Mutations in a minibinder designed against an mRNA interferase

The target is an mRNA interferase, or possibly one domain of it. Its site combines hydrophobic side chains from helices and strands with charged and polar groups, many of them on loops. All structures and binding outcomes here are computed, and none comes from an experiment.

Target sequence: MRTNTGEPTGTRMERINRGDVFWMGPDDSRGPTPSYSHPHVVVQDDVFNHSRITTVVVCALTSNLHRANEPGNVLLEVGEGNLPKQSVVVVSQISSVEKARLGERIGTLSDARVEQILAGLRFQQVSFFGR

Starting binder, 93 residues: SLLEKYLEKRGILQELLPEAKKRKDGKIELIYRFYNRKGELLLKVFVIFDKKKPEKFDVNVIIIRGLTEKDRKYIRKEFIRMFREFVDLFPEN

Predicted complex (target, then binder):
Amino acid sequence: MRTNTGEPTGTRMERINRGDVFWMGPDDSRGPTPSYSHPHVVVQDDVFNHSRITTVVVCALTSNLHRANEPGNVLLEVGEGNLPKQSVVVVSQISSVEKARLGERIGTLSDARVEQILAGLRFQQVSFFGR
Amino acid sequence: SLLEKYLEKRGILQELLPEAKKRKDGKIELIYRFYNRKGELLLKVFVIFDKKKPEKFDVNVIIIRGLTEKDRKYIRKEFIRMFREFVDLFPEN
Repeated sequence: MRTNTGEPTGTRMERINRGDVFWMGPDDSRGPTPSYSHPHVVVQDDVFNHSRITTVVVCALTSNLHRANEPGNVLLEVGEGNLPKQSVVVVSQISSVEKARLGERIGTLSDARVEQILAGLRFQQVSFFGR
Repeated sequence: SLLEKYLEKRGILQELLPEAKKRKDGKIELIYRFYNRKGELLLKVFVIFDKKKPEKFDVNVIIIRGLTEKDRKYIRKEFIRMFREFVDLFPEN
């Protein structure tokens, strides 16, 4: 990740902040059927988000509420992040994506929720290796 | 990367996301934590820089347990080399 080179994206008028929830924009789909996206929350610190680094780290959200039972995941209530229904932040579905792939900002999670997500990420990493 | 292989060979797991702090002097401090497979903290790497002059960054490595001065020196050297590659990307436009 740290060896990624990319064109600066700091000329966008709208900044990307930790806790923001975005629709992932359409991938470069080659078929006649467009790809759909689901929401992702930015978990990367703003020191990186507001830099010329072209990527951000995100976790996927799902409406499959059974996934709230997986260790480290965070269940969000209706209206959080301006989301229209309950969602689960799936901390195992963490990825580094190009800032340009982010679509429309849906909303922003509270700092308390972001801290829960970060704790869930840490729990999953330690649980996997630190038993 | 060479650092990744070094860490893997020694059973050292890097925390996925670093902690970022704003110091009282306005500089940014990044804290990278490293654990063994038992979840015990082995070392921390501190990268301190001014967003306005990031080329003057400093790297400090603190051994907590189980590692040698040779390990500290190697890890510090690799962090300096890697961070130098990113230094120009931290300033905002």

At the start, binder residues 13 to 20 reach target residues including V43, F48, V57, R122, Q125 and F129, while binder residues 88 to 92 meet target R15, F48, H50, R52 and I53. Every mutation is in the binder. Each mutant is made from and compared with the current lead, initially the starting design.

Mutant 1. L17V shortens a loop residue that rests on target V43 and V57, and A20R puts a long cation on strand 2, where alanine touches target D45. Predicted affinity falls sharply. No reliable binding pose emerges. Valine may fall short of the hydrophobic patch, or arginine may be too large despite the nearby acid.

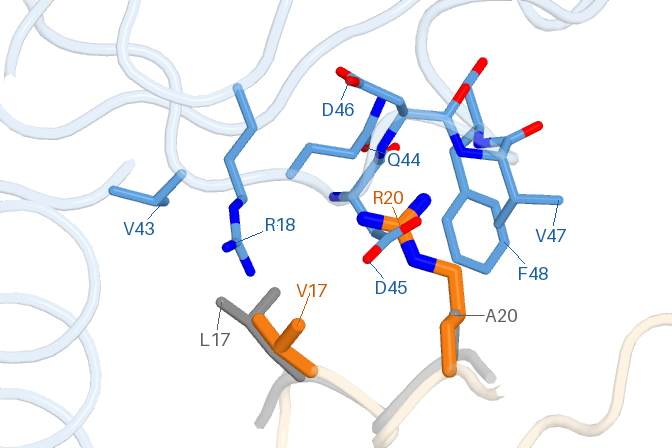
L17V and A20R, laid onto the earlier pose near target V43, D45 and F48, with old side chains gray, new ones orange and target residues blue. Only one of the repeated predictions is pictured each time, with dashes for its possible hydrogen bonds; a bond that most other predictions lack is treated as absent in the text.

Mutant 2. L13I alters the strand 1 residue lying against target F129, and P18H replaces a loop proline in contact with target F48. The mutant ranks far lower and cannot be placed on the target with confidence. Histidine may loosen a loop that proline holds in shape, although the branching of isoleucine could also matter.

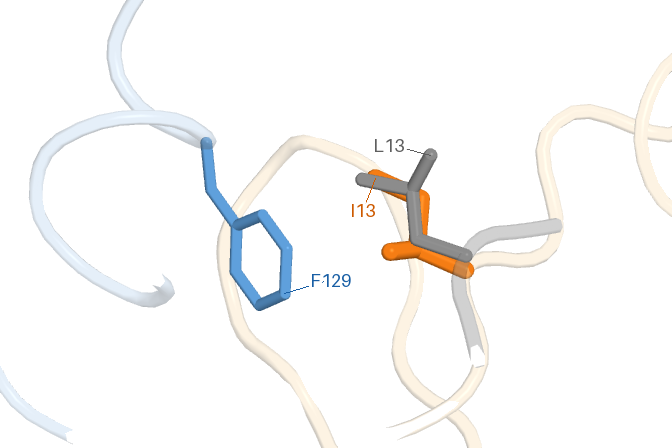
L13I beside target F129.

Mutant 3. L13D introduces an acid where leucine meets target F129, while F86L changes a helix 2 residue with no steady target contact. The pair is predicted to impair binding severely, and the pose becomes uncertain. Stripping water from a carboxylate beside a phenyl ring is a plausible cost, but F86L is not tested separately.

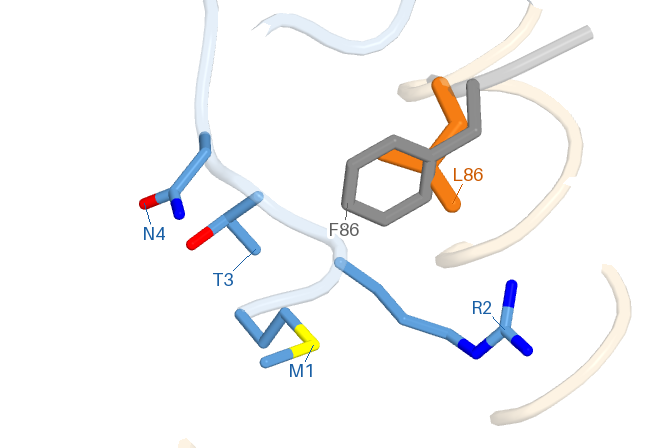
F86L, laid onto the earlier pose near target M1, R2, T3 and N4.

Mutant 4. P18Y, G39L and D88Y each add bulk. P18 sits against target F48, loop residue G39 grazes target V126 and G130, and D88 in helix 2 has a backbone hydrogen bond to target R52. A much weaker binder is expected, with no dependable pose. Proline and glycine both have unusual backbone preferences, so replacing them may distort their loops.

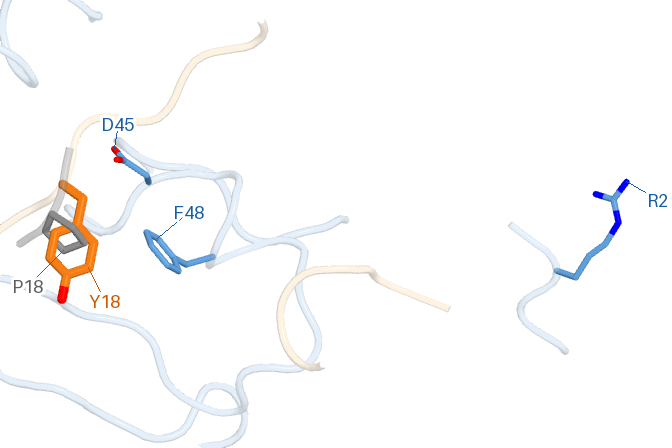
P18Y with target R2, D45 and F48.

Mutant 5. R37H, P91W and E92S all fall in loops. R37 lightly touches target F129 and G130, P91 brushes target S51 and R52, and E92 forms a salt bridge with target R15 while leaning on target H50. Predicted affinity falls steeply, and no pose is trustworthy. Removing the negative charge is one likely cause, and exchanging proline for a large indole is another.

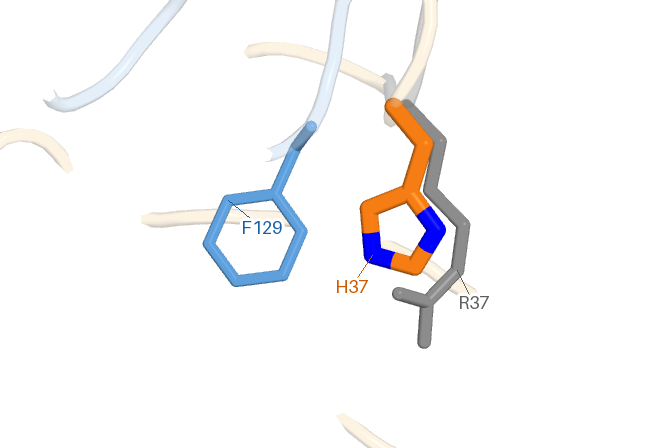
R37H, laid onto the earlier pose beside target F129.

Mutant 6. K38V and N93F make two polar loop residues hydrophobic. K38 only skims target F129 and G130, as N93 does target R52. This mutant is predicted to bind far more weakly, and its placement is unresolved. Such slight original contacts do not explain so large a loss.

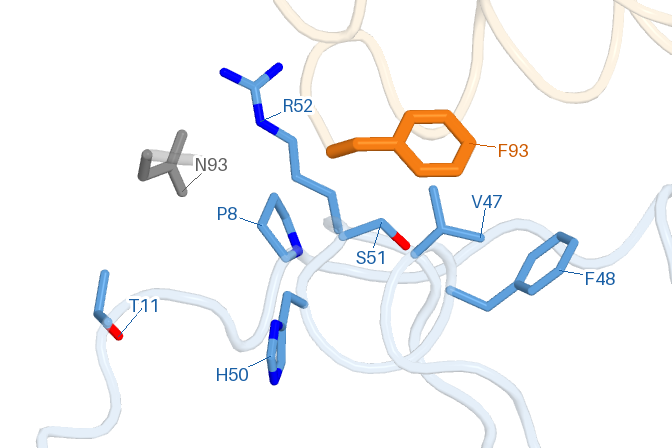
N93F, laid onto the earlier pose near target H50, S51 and R52.

Mutant 7. L13A trims the leucine lying on target F129, and N93H changes the terminal residue at the edge of target R52. The mutant ranks lower, so the starting design remains the current lead. No convincing complex is modelled. Alanine may be too short to cover the target's ring, though the histidine could share responsibility.

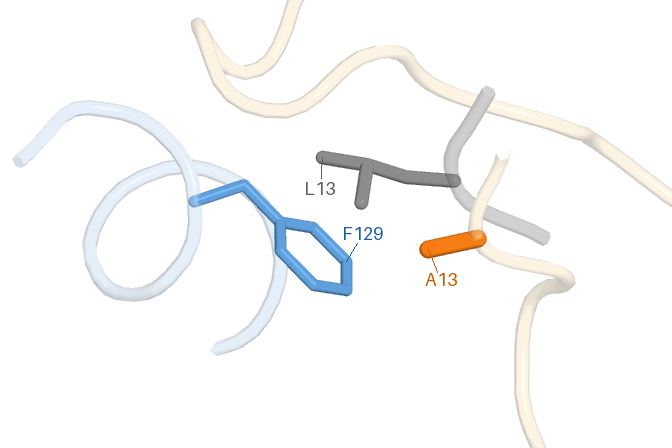
L13A beside target F129.

Mutant 8. A20V enlarges the residue touching target D45, and I28T puts a smaller, polar side chain on strand 3, where isoleucine meets target V47. Predicted affinity rises, and both mutations are carried forward. The pose shifts, with V20 contacting target D45 and V47 while T28 only grazes the latter. Valine may take over the packing that isoleucine gives up, but neither mutation can be credited alone.

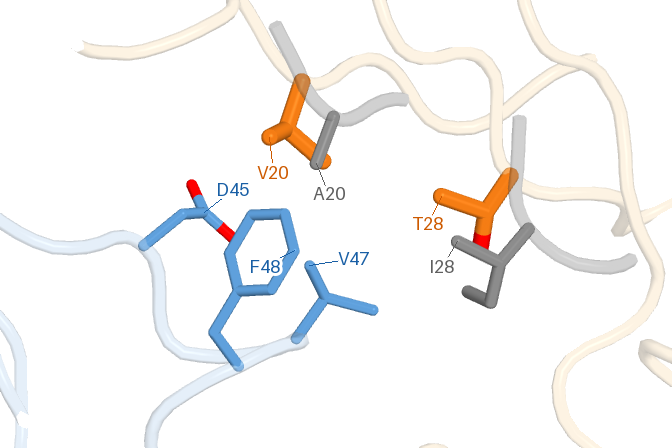
A20V and I28T with target D45, V47 and F48.

Mutant 9. L13Q replaces a leucine that now only brushes target Q125, and F90L removes a helix 2 ring resting on target V47 and F48. The mutant ranks higher and becomes the current lead. The binder moves again: Q13 lies against target F129, L90 lightly touches target V47 and S51, binder F86 gains target S51, and binder V20 loses its packing on target V47. Glutamine may suit this spot because its methylene groups can cover a ring while its amide stays hydrated, although the smaller residue at 90 could equally drive the change.

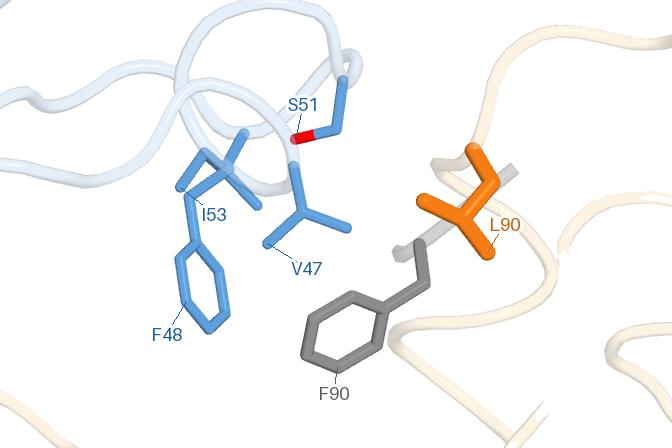
F90L with target V47, F48, S51 and I53.

Mutant 10. L67I in a loop and F79K in helix 2 alter residues without steady target contacts, while F86I replaces a ring now lying on target F48, S51 and I53. Together they are predicted to improve binding, and all three are kept. I86 retains only target I53, and binder P18 leaves target F48. Along binder strand 1, Q13 gains packing on target Q125, Q14 a backbone hydrogen bond to it, and E15 contact with target R122. Less bulk at 86 may let this strand settle closer, though the contributions are not separated.

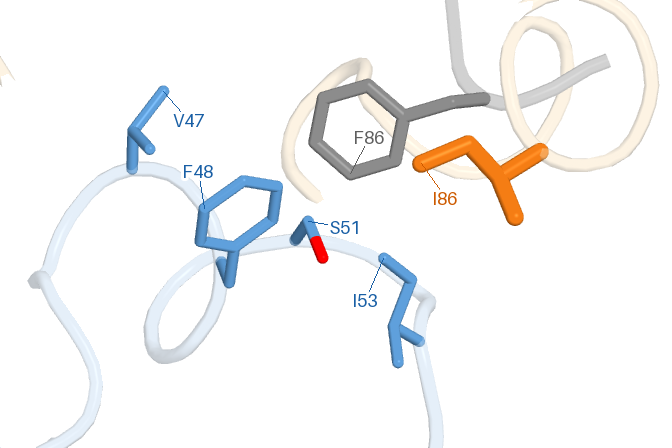
F86I with target V47, F48, S51 and I53.

Mutant 11. V20A restores alanine where valine, in the current lead, touches target D45 and V47, and I67V shortens a residue with no steady target partner. Predicted affinity is essentially unchanged, and neither mutation is kept. A20 contacts only target D45. Binder K51 gains hydrogen bonds to the backbone of target V47 and H50, while binder Y35 and N93 lose target V126 and R52, respectively. These gains and losses may cancel.

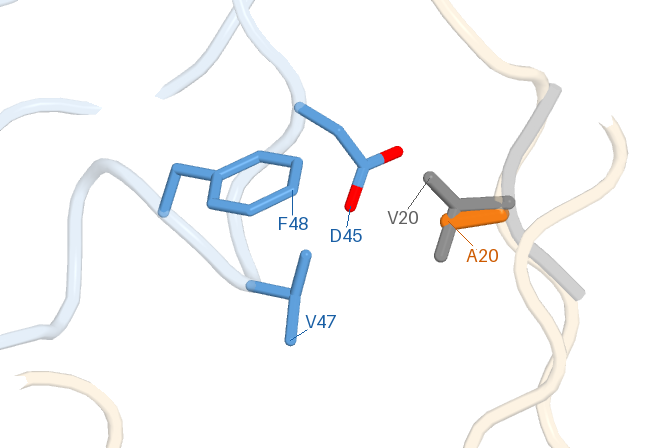
V20A with target D45, V47 and F48.

Mutant 12. I12Y changes a loop residue that skims target F129, and E92Y replaces the glutamate paired with target R15 and resting on target H50. The mutant is expected to be a much weaker binder. Neither tyrosine holds a steady target contact, and binder V20 and N93 lose target V47 and R52, respectively. As in mutant 5, loss of the acid at 92 is a reasonable suspect.

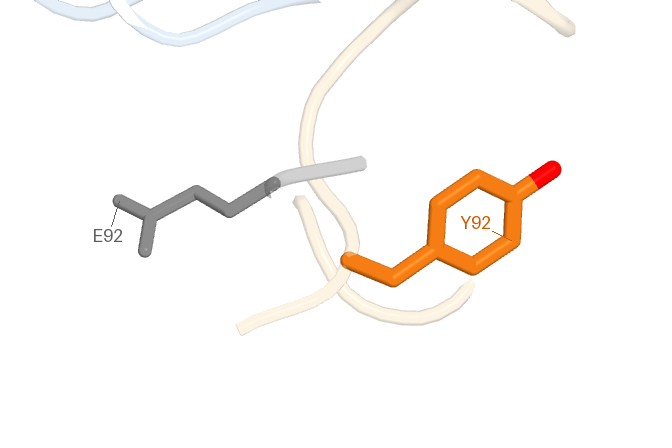
E92Y, with the old binder laid onto the new pose and no target residue close enough to draw.

Mutant 13. T28W enlarges a residue that hardly reaches target V47, and E92D shortens the acid engaging target R15 and H50. The mutant ranks about level with the current lead and is not adopted. W28 lies on target V47, whereas D92 loses the salt bridge and only brushes target H50, S51 and R52. Binder K51 gains a hydrogen bond to the target V47 backbone, and binder Y35 and R37 lose their packing. The salt bridge thus appears dispensable here, perhaps because the negative charge remains or because tryptophan compensates.

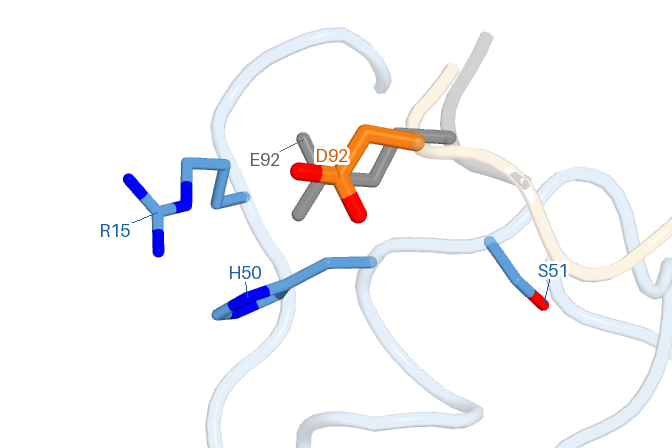
E92D with target R15, H50 and S51.

Mutant 14. G11F and N36M place large hydrophobic side chains at two loop positions on the fringe of target F129. They are predicted to impair binding greatly, leaving no reliable pose. Glycine and asparagine often support tight turns, so the loss may reflect altered loop shape or crowding around the target's ring.

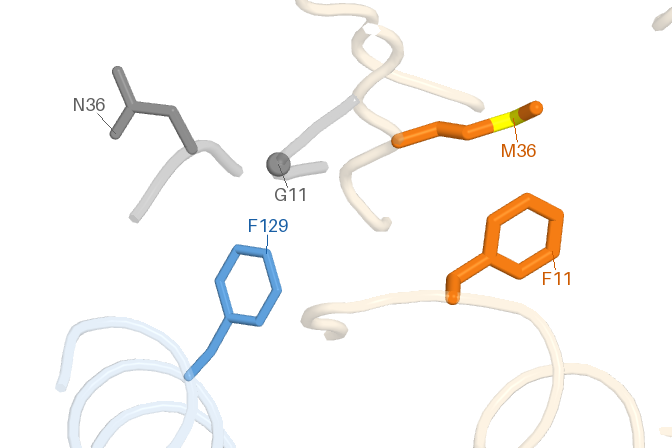
N36M and G11F, laid onto the earlier pose beside target F129.

Mutant 15. Q13F puts an aromatic ring where glutamine contacts target Q125 and F129, and I62K adds a charge on strand 5, at a position without steady target contact. Predicted affinity holds about even, and the current lead stays. F13 keeps both partners, while binder R37 and N93 lose target F129 and R52, respectively. Position 13 seems to accept either polar or aromatic side chains of suitable reach and shape.

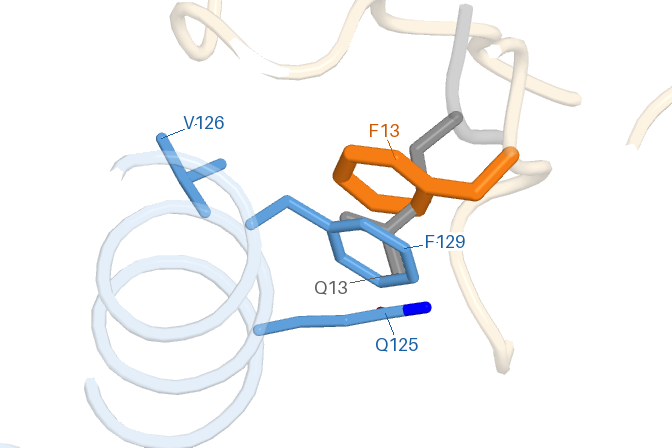
Q13F with target Q125, V126 and F129.

Mutant 16. R37D reverses the charge of a residue now lying against target F129, and E92Y removes the acid that meets target R15 and H50. The mutant ranks far lower. The pose shifts, neither new residue keeps a steady contact, and binder Q13, Y35 and K51 lose their packing on target Q125, V126 and V47, respectively. The charge at 92 is again implicated, although aspartate at 37 also lacks the long arm that arginine can lay along a ring.

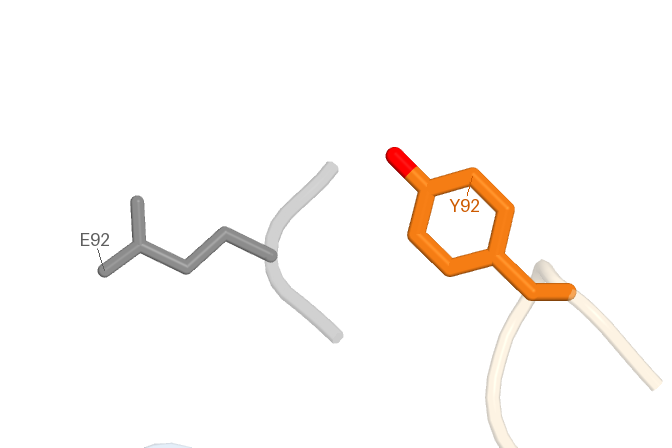
E92Y, with the old binder laid onto the new pose and no target residue within drawing distance.

Mutant 17. I80E and V87A change two hydrophobic helix 2 residues, neither in steady contact with the target. The mutant is predicted to bind more tightly and becomes the current lead. The new residues also lack steady contacts, but binder K51 gains hydrogen bonds to the backbone of target V47 and H50 as binder V20 loses target V47. The same bonds appear in mutant 11 without a net gain, so the contacts do not fully explain the result. An indirect effect on how the helix sits is possible.

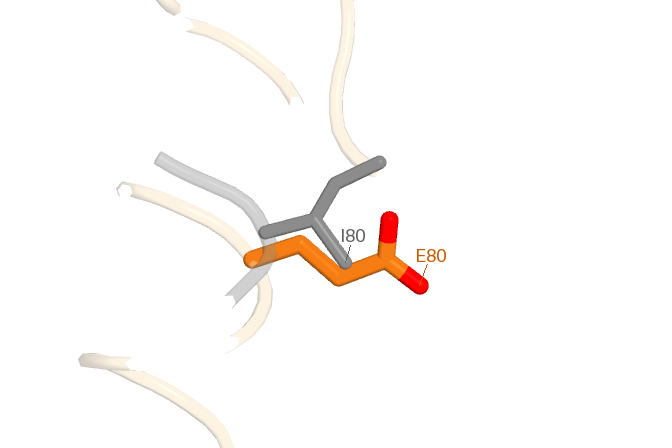
I80E, with no target residue close enough to draw.

Mutant 18. N36F, K51L and L89I affect separate parts of the interface. N36 grazes target F129, and loop residue K51 lies on target V47 while hydrogen bonding to the backbone there and at target H50. L89 in helix 2 rests on target R52 and I53 and shares a main-chain hydrogen bond with the former. Predicted affinity falls sharply, and the mutations are dropped. No credible pose is found. Leucine cannot supply lysine's side-chain hydrogen bonds, but a branched residue at 89 or a ring at 36 may also be disruptive.

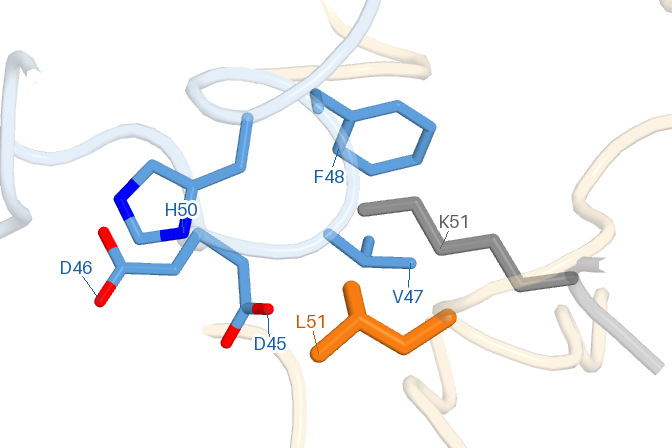
K51L, laid onto the earlier pose near target V47, F48 and H50.

The best design overall is mutant 17, which carries L13Q, A20V, I28T, L67I, F79K, I80E, F86I, V87A and F90L. It ranks far higher than the starting design, and its interface is predicted with confidence.

Final sequence: SLLEKYLEKRGIQQELLPEVKKRKDGKTELIYRFYNRKGELLLKVFVIFDKKKPEKFDVNVIIIRGITEKDRKYIRKEKERMFREIADLLPEN

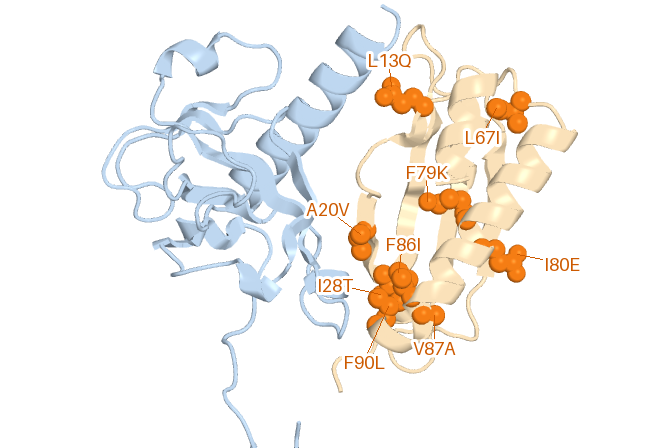
The whole final complex, with the target pale blue, the binder pale orange and side chains that differ from the start as orange spheres.

The predictions favor a binder that covers the target's hydrophobic patches and surrounds them with polar contacts. Aliphatic side chains carry much of the packing: binder L16 on target L121, L17 on target V43 and V57, L30 and L90 on target F48, and I86 and L89 on target I53. Binder F49 and Y35 add rings against target V47 and V126, respectively. Target F129 is met by binder R37 and by glutamine or phenylalanine at 13, while a small residue at 20, alanine or valine, fits beside target D45.

Among polar contacts, the predictions favor an acid at binder position 92 near target R15. The final model also pairs binder E15 with target R122, directs binder K51 to the backbone of target V47 and H50, and holds target Q125 and R52 through backbone hydrogen bonds.

The predictions disfavor serine or tyrosine at binder position 92, isoleucine, aspartate or alanine at 13, histidine or tyrosine at 18, histidine or aspartate at 37, and the pairing of L17V with A20R. They also disfavor hydrophobic replacements at binder loop positions 11, 36, 38, 39, 51 and 93. Because every mutant combines mutations, these preferences are inferences from combinations rather than isolated effects.